# Shaping a minibinder against phosphoribosyl-AMP cyclohydrolase

The starting design was an 86-residue minibinder set against phosphoribosyl-AMP cyclohydrolase from Methanosarcinales, or possibly one domain of it. All structures and binding effects described here were computed, not measured.

Target sequence: MLMVAYMNDEALKKTLSTGTVHYWSRSRKKLWKKGESSGHLQILKEIFVDCDGDALLLKIEQKGGACHTGYRSCFYRSIDGKIIGERIFDPDEVY

Starting design: GDYDDVVVLIDEEGKPLLFAALLEFLLENAPKGENPRIFRQAIRILRQLAKKSKNPKYQKAASELRREFSKKYGDEFLKFFDEDFQ

Co-folded model of the target and the binder:
């Protein structure tokens, strides 16, 4: 499990047509290609929809790390604040 | 395969357009002769959301999809598209 994000229809269309994952930034109201600047692209392999249509599950091949903080997963911290992941790249060198 | 997981959340406001885009993709890429019942759940969700929202943009998307499904699978398929959900 690497991350949670949002898509609108434009992001989904781009993801399906290119095979590379695109998300929708609700705060910036902007399409973004995941990993465009870092090269840490996400290659779409499979897509599933939940029973109520409220979520998609993407199976992807992750290039590099999914988190801009340098971790492979954005879920690198437990609820008590302890870091349980390992930084796999230096974000200052990539971003 | 050992692929990684990402969860994409769909908010209620954008849901009809997202499902319209998914249905359009599936229609364009489905094999000729594919059983149209594979689209049943997605069509049901789209129609319920479009009916509830009353947004003209969603109504237009649903209408366009209905026409494309009829062209590919014939008018018999329109029964699934035209069913009322209560």
């Amino acid at each position: 499990m690497l991350m949670v994000a949002y898509m609108n229809d434009e992001a989904l269309k781009k993801t399906l047509s290119t095979g590379t994952v695109h998300y929708w930034s609700r705060s910036r109201k902007k399409l973004w290609k995941k990993g465009e600047s870092s090269g840490h692209l996400q290659i779409l392999k499979e897509i599933f929809v939940d029973c109520d249509g409220d979520a998609l599950l993407l199976k992807i091949e992750q290039k590099g790390g999914a988190c801009h903080t340098g971790y492979r997963s954005c879920f690198y911290r437990s609820i008590d604040g302890k870091i349980i992941g390992e930084r796999i790249f230096d974000p200052d060198e990539v971003y | 395969g050992d692929y990684d997981d990402v969860v994409v959340l769909i908010d209620e406001e954008g849901k009809p357009l997202l499902f319209a885009a998914l249905l359009e993709f599936l229609l364009e890429n489905a094999p000729k002769g594919e059983n149209p019942r594979i689209f049943r759940q997605a069509i049901r969700i789209l129609r319920q959301l479009a009916k509830k929202s009353k947004n003209p943009k969603y109504q237009k998307a649903a209408s366009e999809l209905r026409r494309e499904f009829s062209k590919k699978y014939g008018d018999e398929f329109l029964k699934f598209f035209d069913e009322d959900f209560q």

The binder's first strand, D4 to L9, lay between two target segments, making backbone hydrogen bonds to target L2, M3 and A5 on one side and target L56, L58 and I60 on the other. Its first helix rested on target D9, L12, K13 and L16.

Each step mutated the reference, meaning the best design so far, and was compared with it. Residues belong to the binder unless labelled as the target's.

## Step 1: L9H + K15L

Strand residue L9 lay against target V4 and Y6, while K15, in the first helix, formed a salt bridge with target D54. Predicted affinity held steady. H9 added a backbone hydrogen bond to target M7, and L15 gave up the salt bridge, so gain and loss may have cancelled.

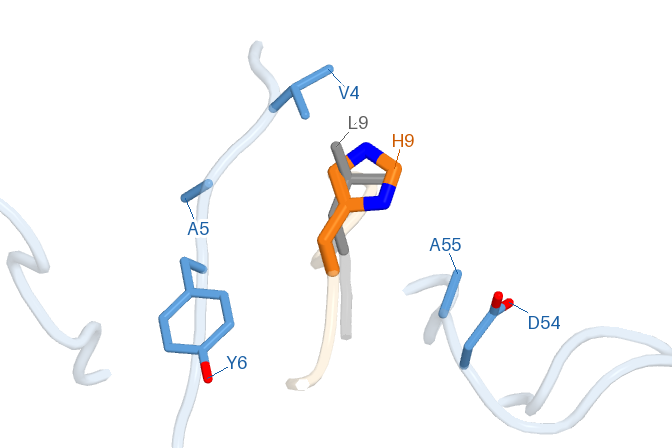
L9H beside target V4, A5 and Y6, with the old side chain gray, the new one orange and target residues blue. Throughout, dashed lines are the polar contacts of just the one model drawn; some don't hold up in repeat predictions, and the text doesn't count them.

## Step 2: V6A + E24R

V6 reached from the strand to target M3 and Y23, and helical E24 paired with target K13. There was little change in predicted affinity. Both sets of side-chain contacts disappeared, but A6 kept its backbone bond to target L58, which perhaps mattered more.

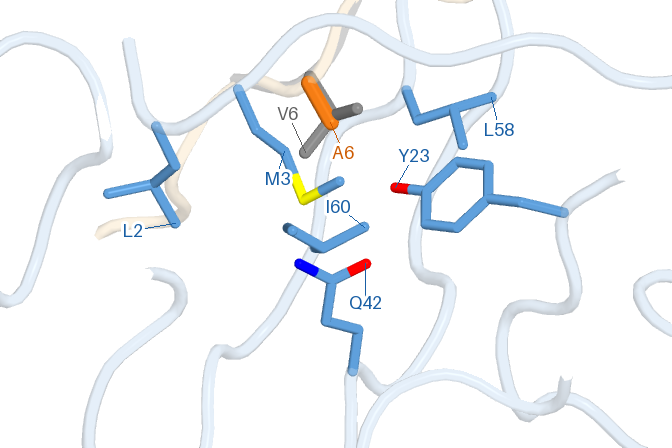
V6A among target M3, Y23, L58 and I60.

## Step 3: D5E + A21S

On the strand, D5 formed a salt bridge with target K59; on the helix, A21 touched target D9. Predicted affinity stayed level. E5 preserved the charge and the bridge, while S21 leaned on target K13, consistent with two mild substitutions.

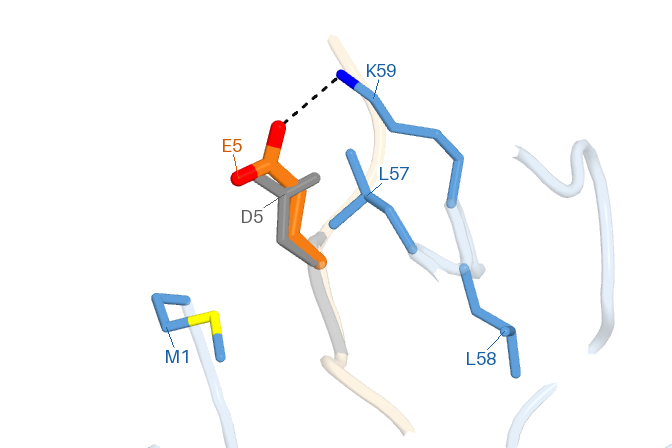
D5E near target M1, L57 and K59.

## Step 4: V7F + I10H

V7 touched target M1 from mid-strand, and I10, in the following loop, covered target D54, A55 and L56. Predicted affinity fell. No reliable binding arrangement emerged. Rings may have fitted poorly where compact aliphatic side chains had been, though neither mutation was tested alone.

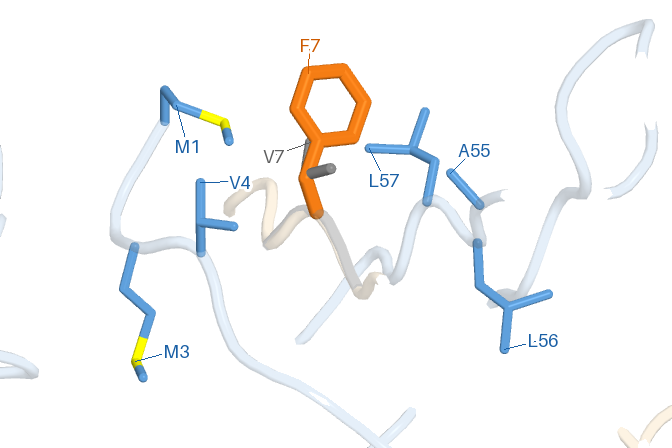
V7F with target M1, M3, A55 and L57.

## Step 5: D5E

This step changed only D5, which touched target M1 and L57 besides pairing with target K59. Predicted affinity was essentially unchanged. E5 retained every partner, suggesting that the site had room for a longer acidic side chain.

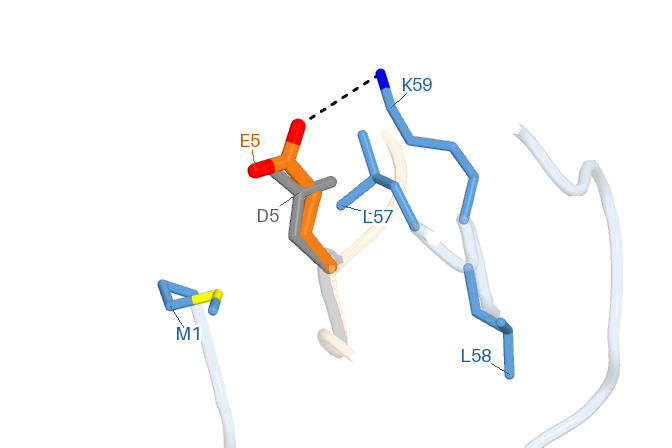
D5E alongside target M1, L57, L58 and K59.

## Step 6: D5L + L22M

D5 supplied the countercharge to target K59, and helical L22 met target L12. The pair lowered predicted affinity, and the binder could not be placed with confidence. Loss of the acid was a plausible cause, but a contribution from M22 could not be excluded.

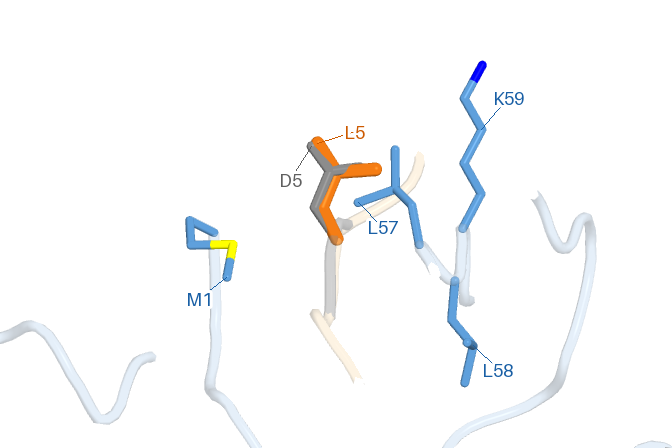
D5L next to target M1, L57 and K59.

## Step 7: D4W + L9Y

At opposite ends of the strand, D4 made a salt bridge with target R72 and L9 touched target V4 and Y6. Predicted affinity scarcely moved. W4 lay against target R72, and Y9 added contact with target A55 and a backbone bond to target M7. The strand's ends apparently had space for aromatic rings.

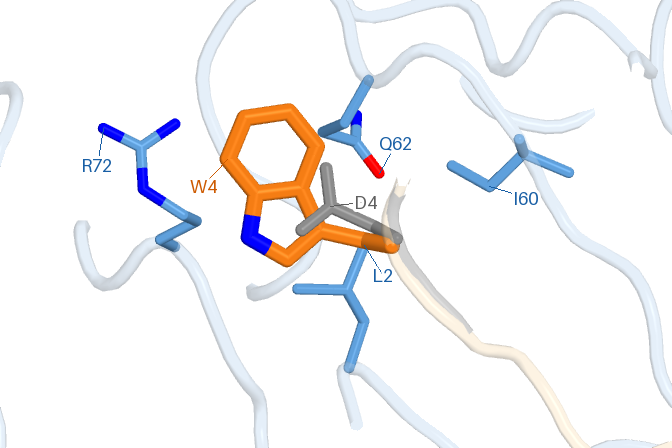
D4W near target L2, I60 and R72.

## Step 8: E12L + F19K

In the first helix, E12 sat near the like charge of target D54, while F19 had no stable target partner. Predicted affinity fell, and the binder's position became uncertain. Removing a repulsion should ordinarily help, so K19 may have disturbed the binder's own packing, but the contacts could not settle this.

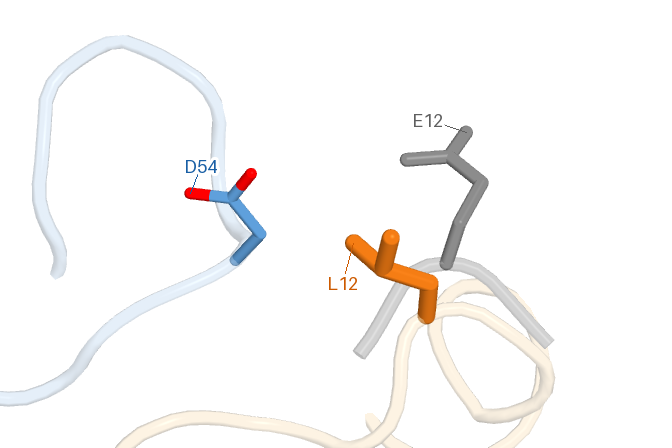
E12L beside target D54.

## Step 9: K15F + L18T

K15 paired with target D54, and L18, a helical turn away, touched target L12 and L56. Predicted affinity remained about the same. Those contacts gave way to hydrogen bonds from both new residues to the backbone of target G53, seemingly an even trade.

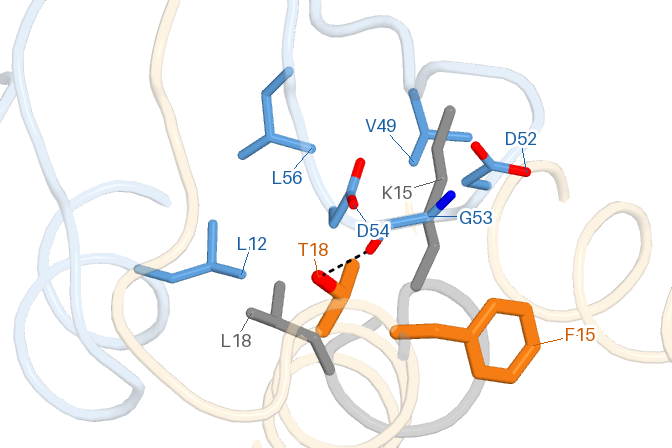
K15F + L18T near target L12, G53, D54 and L56, with the old binder overlaid on the new pose.

## Step 10: D11S + L22W

Loop residue D11 only grazed target R26, and L22 rested on target L12. The mutations left predicted affinity about where it was. S11 had no lasting contact, while W22 reached target V49, probably exchanging one hydrophobic contact for another.

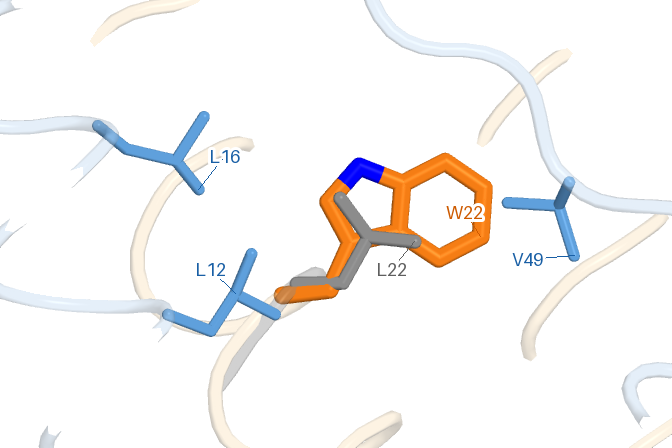
L22W among target L12, L16 and V49.

## Step 11: Y3R

Just before the strand, Y3 lay across target K45, K59 and I60. No clear shift in predicted affinity followed, so the starting design remained the reference. R3 still touched target K45 and formed a salt bridge with target E46, which may have offset the lost packing.

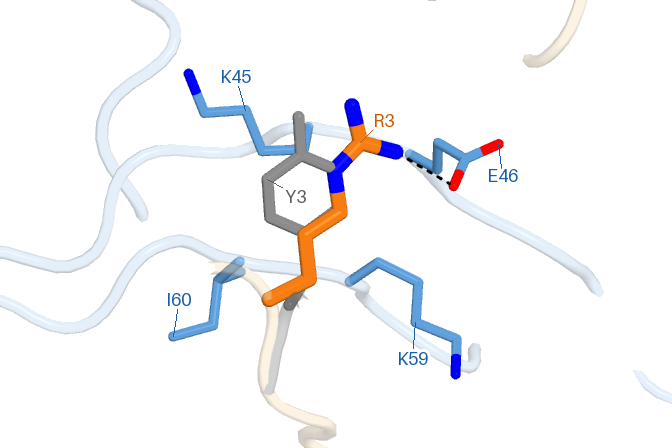
Y3R with target K45, E46, K59 and I60.

## Step 12: Q41N + K79A

Neither Q41, in the second helix, nor K79, in the fourth, touched the target consistently. Predicted affinity rose, and this design became the reference. N41 nestled against target I47 and hydrogen-bonded to its backbone, whereas A79 found no partner. The shorter amide was thus the likelier contributor, although it was not tested separately.

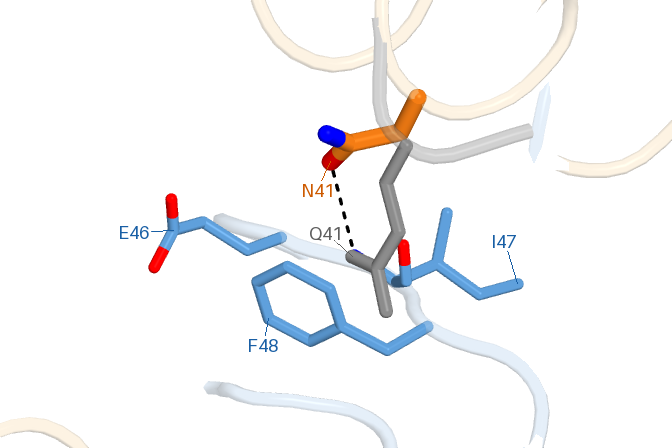
Q41N beside target E46, I47 and F48, with the old binder overlaid on the new pose.

## Step 13: G14Q

G14, early in the first helix, had no regular target contact. Predicted affinity stayed flat, and the mutation was set aside. Q14 touched target N8 and bonded to the backbone of target D9; such polar contacts may only just have repaid the cost of displacing water.

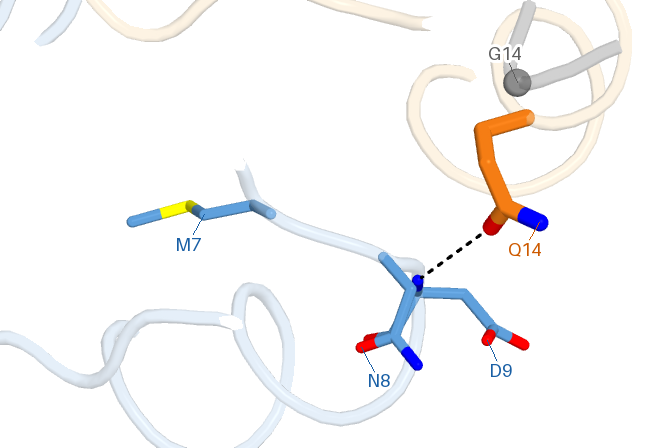
G14Q near target M7, N8 and D9.

## Step 14: Y3F + L9I

Y3 contacted target K45, K59 and I60, and L9 contacted target V4 and Y6. A fall in predicted affinity resulted. I9 kept its partners, while F3 lost target K59. Since Y3R had shed that contact without penalty, the contacts did not readily explain the decline.

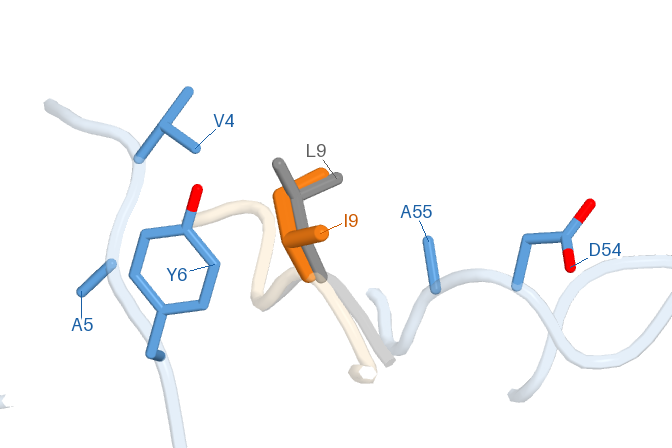
L9I alongside target V4, A5 and Y6.

## Step 15: E12V + E24Q

E12 lay close to target D54, and E24 formed a salt bridge with target K13. Predicted affinity fell. Neither replacement engaged the target steadily. E24R had lost the same bridge harmlessly, so suspicion leaned toward V12, a poor helix former, or the combined removal of two acids.

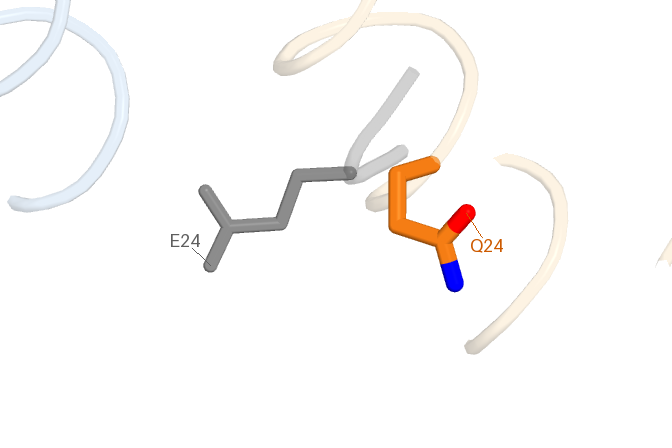
E24Q, with the old binder overlaid on the new pose and no target residue near enough to draw.

## Step 16: A21H + N41W

In the reference, A21 touched target D9 and K13, and N41 bonded to the backbone of target I47. With these mutations, predicted affinity dropped. W41 spread over target L16 and L44 through I47 but lacked the hydrogen bond, and H21 lost contact. Broader packing apparently could not replace that bond, the close fit of alanine, or both.

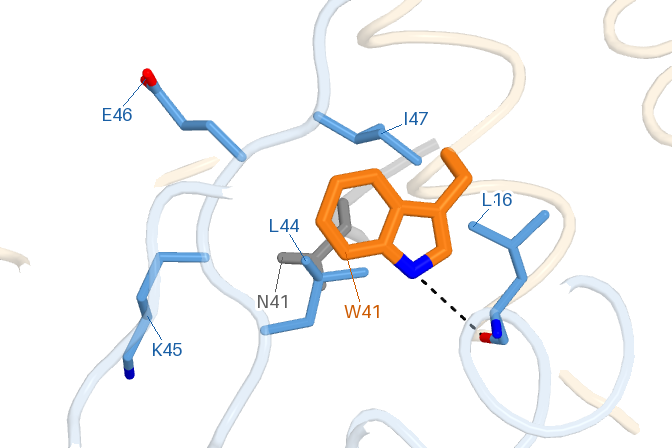
N41W with target L16, L44, E46 and I47, the old binder overlaid on the new pose.

## Step 17: I45V

From the second helix, I45 met the hydrophobic stretch of target I47, F48 and V49. Predicted affinity rose, giving a new reference. V45 kept those partners, while Q48 now reached target V49 and K52 reached target D52. Trimming one carbon may have let the helix settle closer.

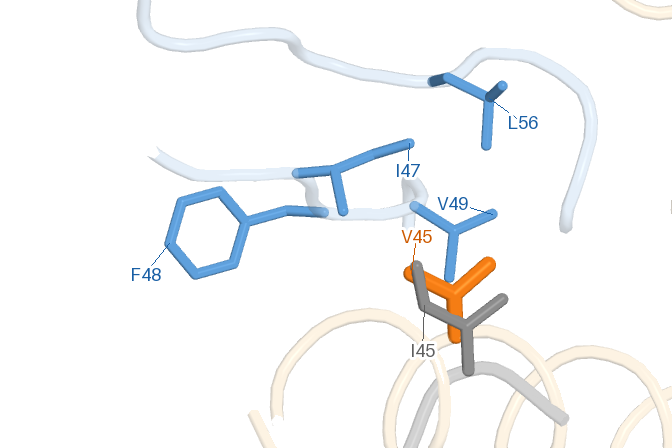
I45V against target I47, F48 and V49.

## Step 18: D5F + L18Y

D5 still paired with target K59, and L18 now touched target N8 and L12. Predicted affinity fell sharply, leaving no trustworthy model of the complex. As in step 6, removing the acid was a likely factor, though the bulk of Y18 could also have interfered.

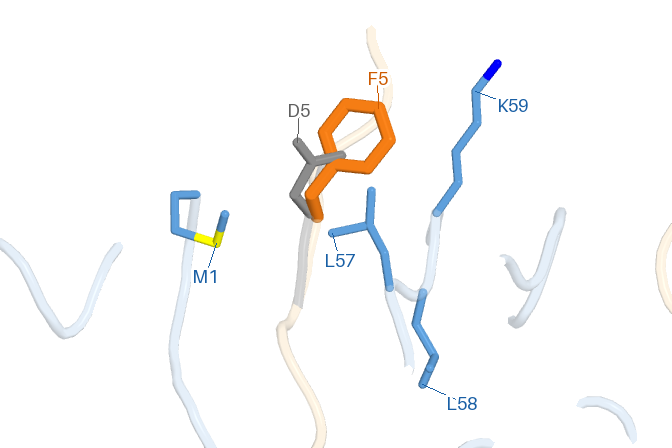
D5F near target M1, L57 and K59.

## Step 19: G14Q + F25Y

G14 lacked a steady partner, while F25, farther along the first helix, lay on target L16 and S17. Predicted affinity rose, and both mutations entered the reference. Q14 touched target N8 and Y25 kept the old ring's contacts. Elsewhere, K15 and Q48 gained hydrogen bonds to the backbones of target G53 and C51, respectively. G14Q alone had been neutral on an earlier reference, so the gain may have come from Y25 or from the combination.

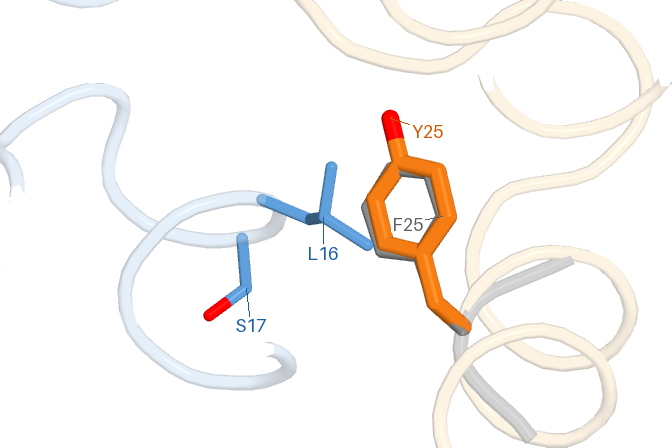
F25Y beside target L16 and S17.

## The final design

The best design came from step 19 and carried G14Q + F25Y + Q41N + I45V + K79A. Its predicted affinity was far above that of the start, and its interface was modelled with confidence.

Final sequence: GDYDDVVVLIDEEQKPLLFAALLEYLLENAPKGENPRIFRNAIRVLRQLAKKSKNPKYQKAASELRREFSKKYGDEFLAFFDEDFQ

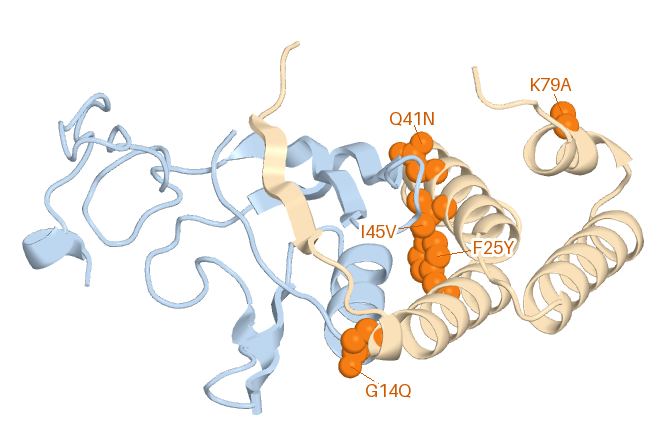
The final complex, with the target pale blue, the binder pale orange and side chains changed from the start as orange spheres.

## What this target wants from a binder

The predictions favored a strand at positions 4 to 9, hydrogen-bonded to the target on both sides, with an acid at position 5 facing target K59 and aliphatic residues retained at 7, 8 and 10. Along the first helix, they favored a small residue at 21 and tyrosine at 25, the latter together with glutamine at 14. On the second helix, asparagine at 41 and valine at 45 suited the backbone and hydrophobic side chains of target I47 to V49.

The predictions argued against hydrophobic replacements at 5 or 12, rings at 7 and 10, lysine at 19, tyrosine at 18, bulk at 21 and 41, and Y3F + L9I. Each of these warnings came from paired mutations, so individual blame remained uncertain. Overall, the computed gains came from keeping the strand intact and refining how the helices met the target.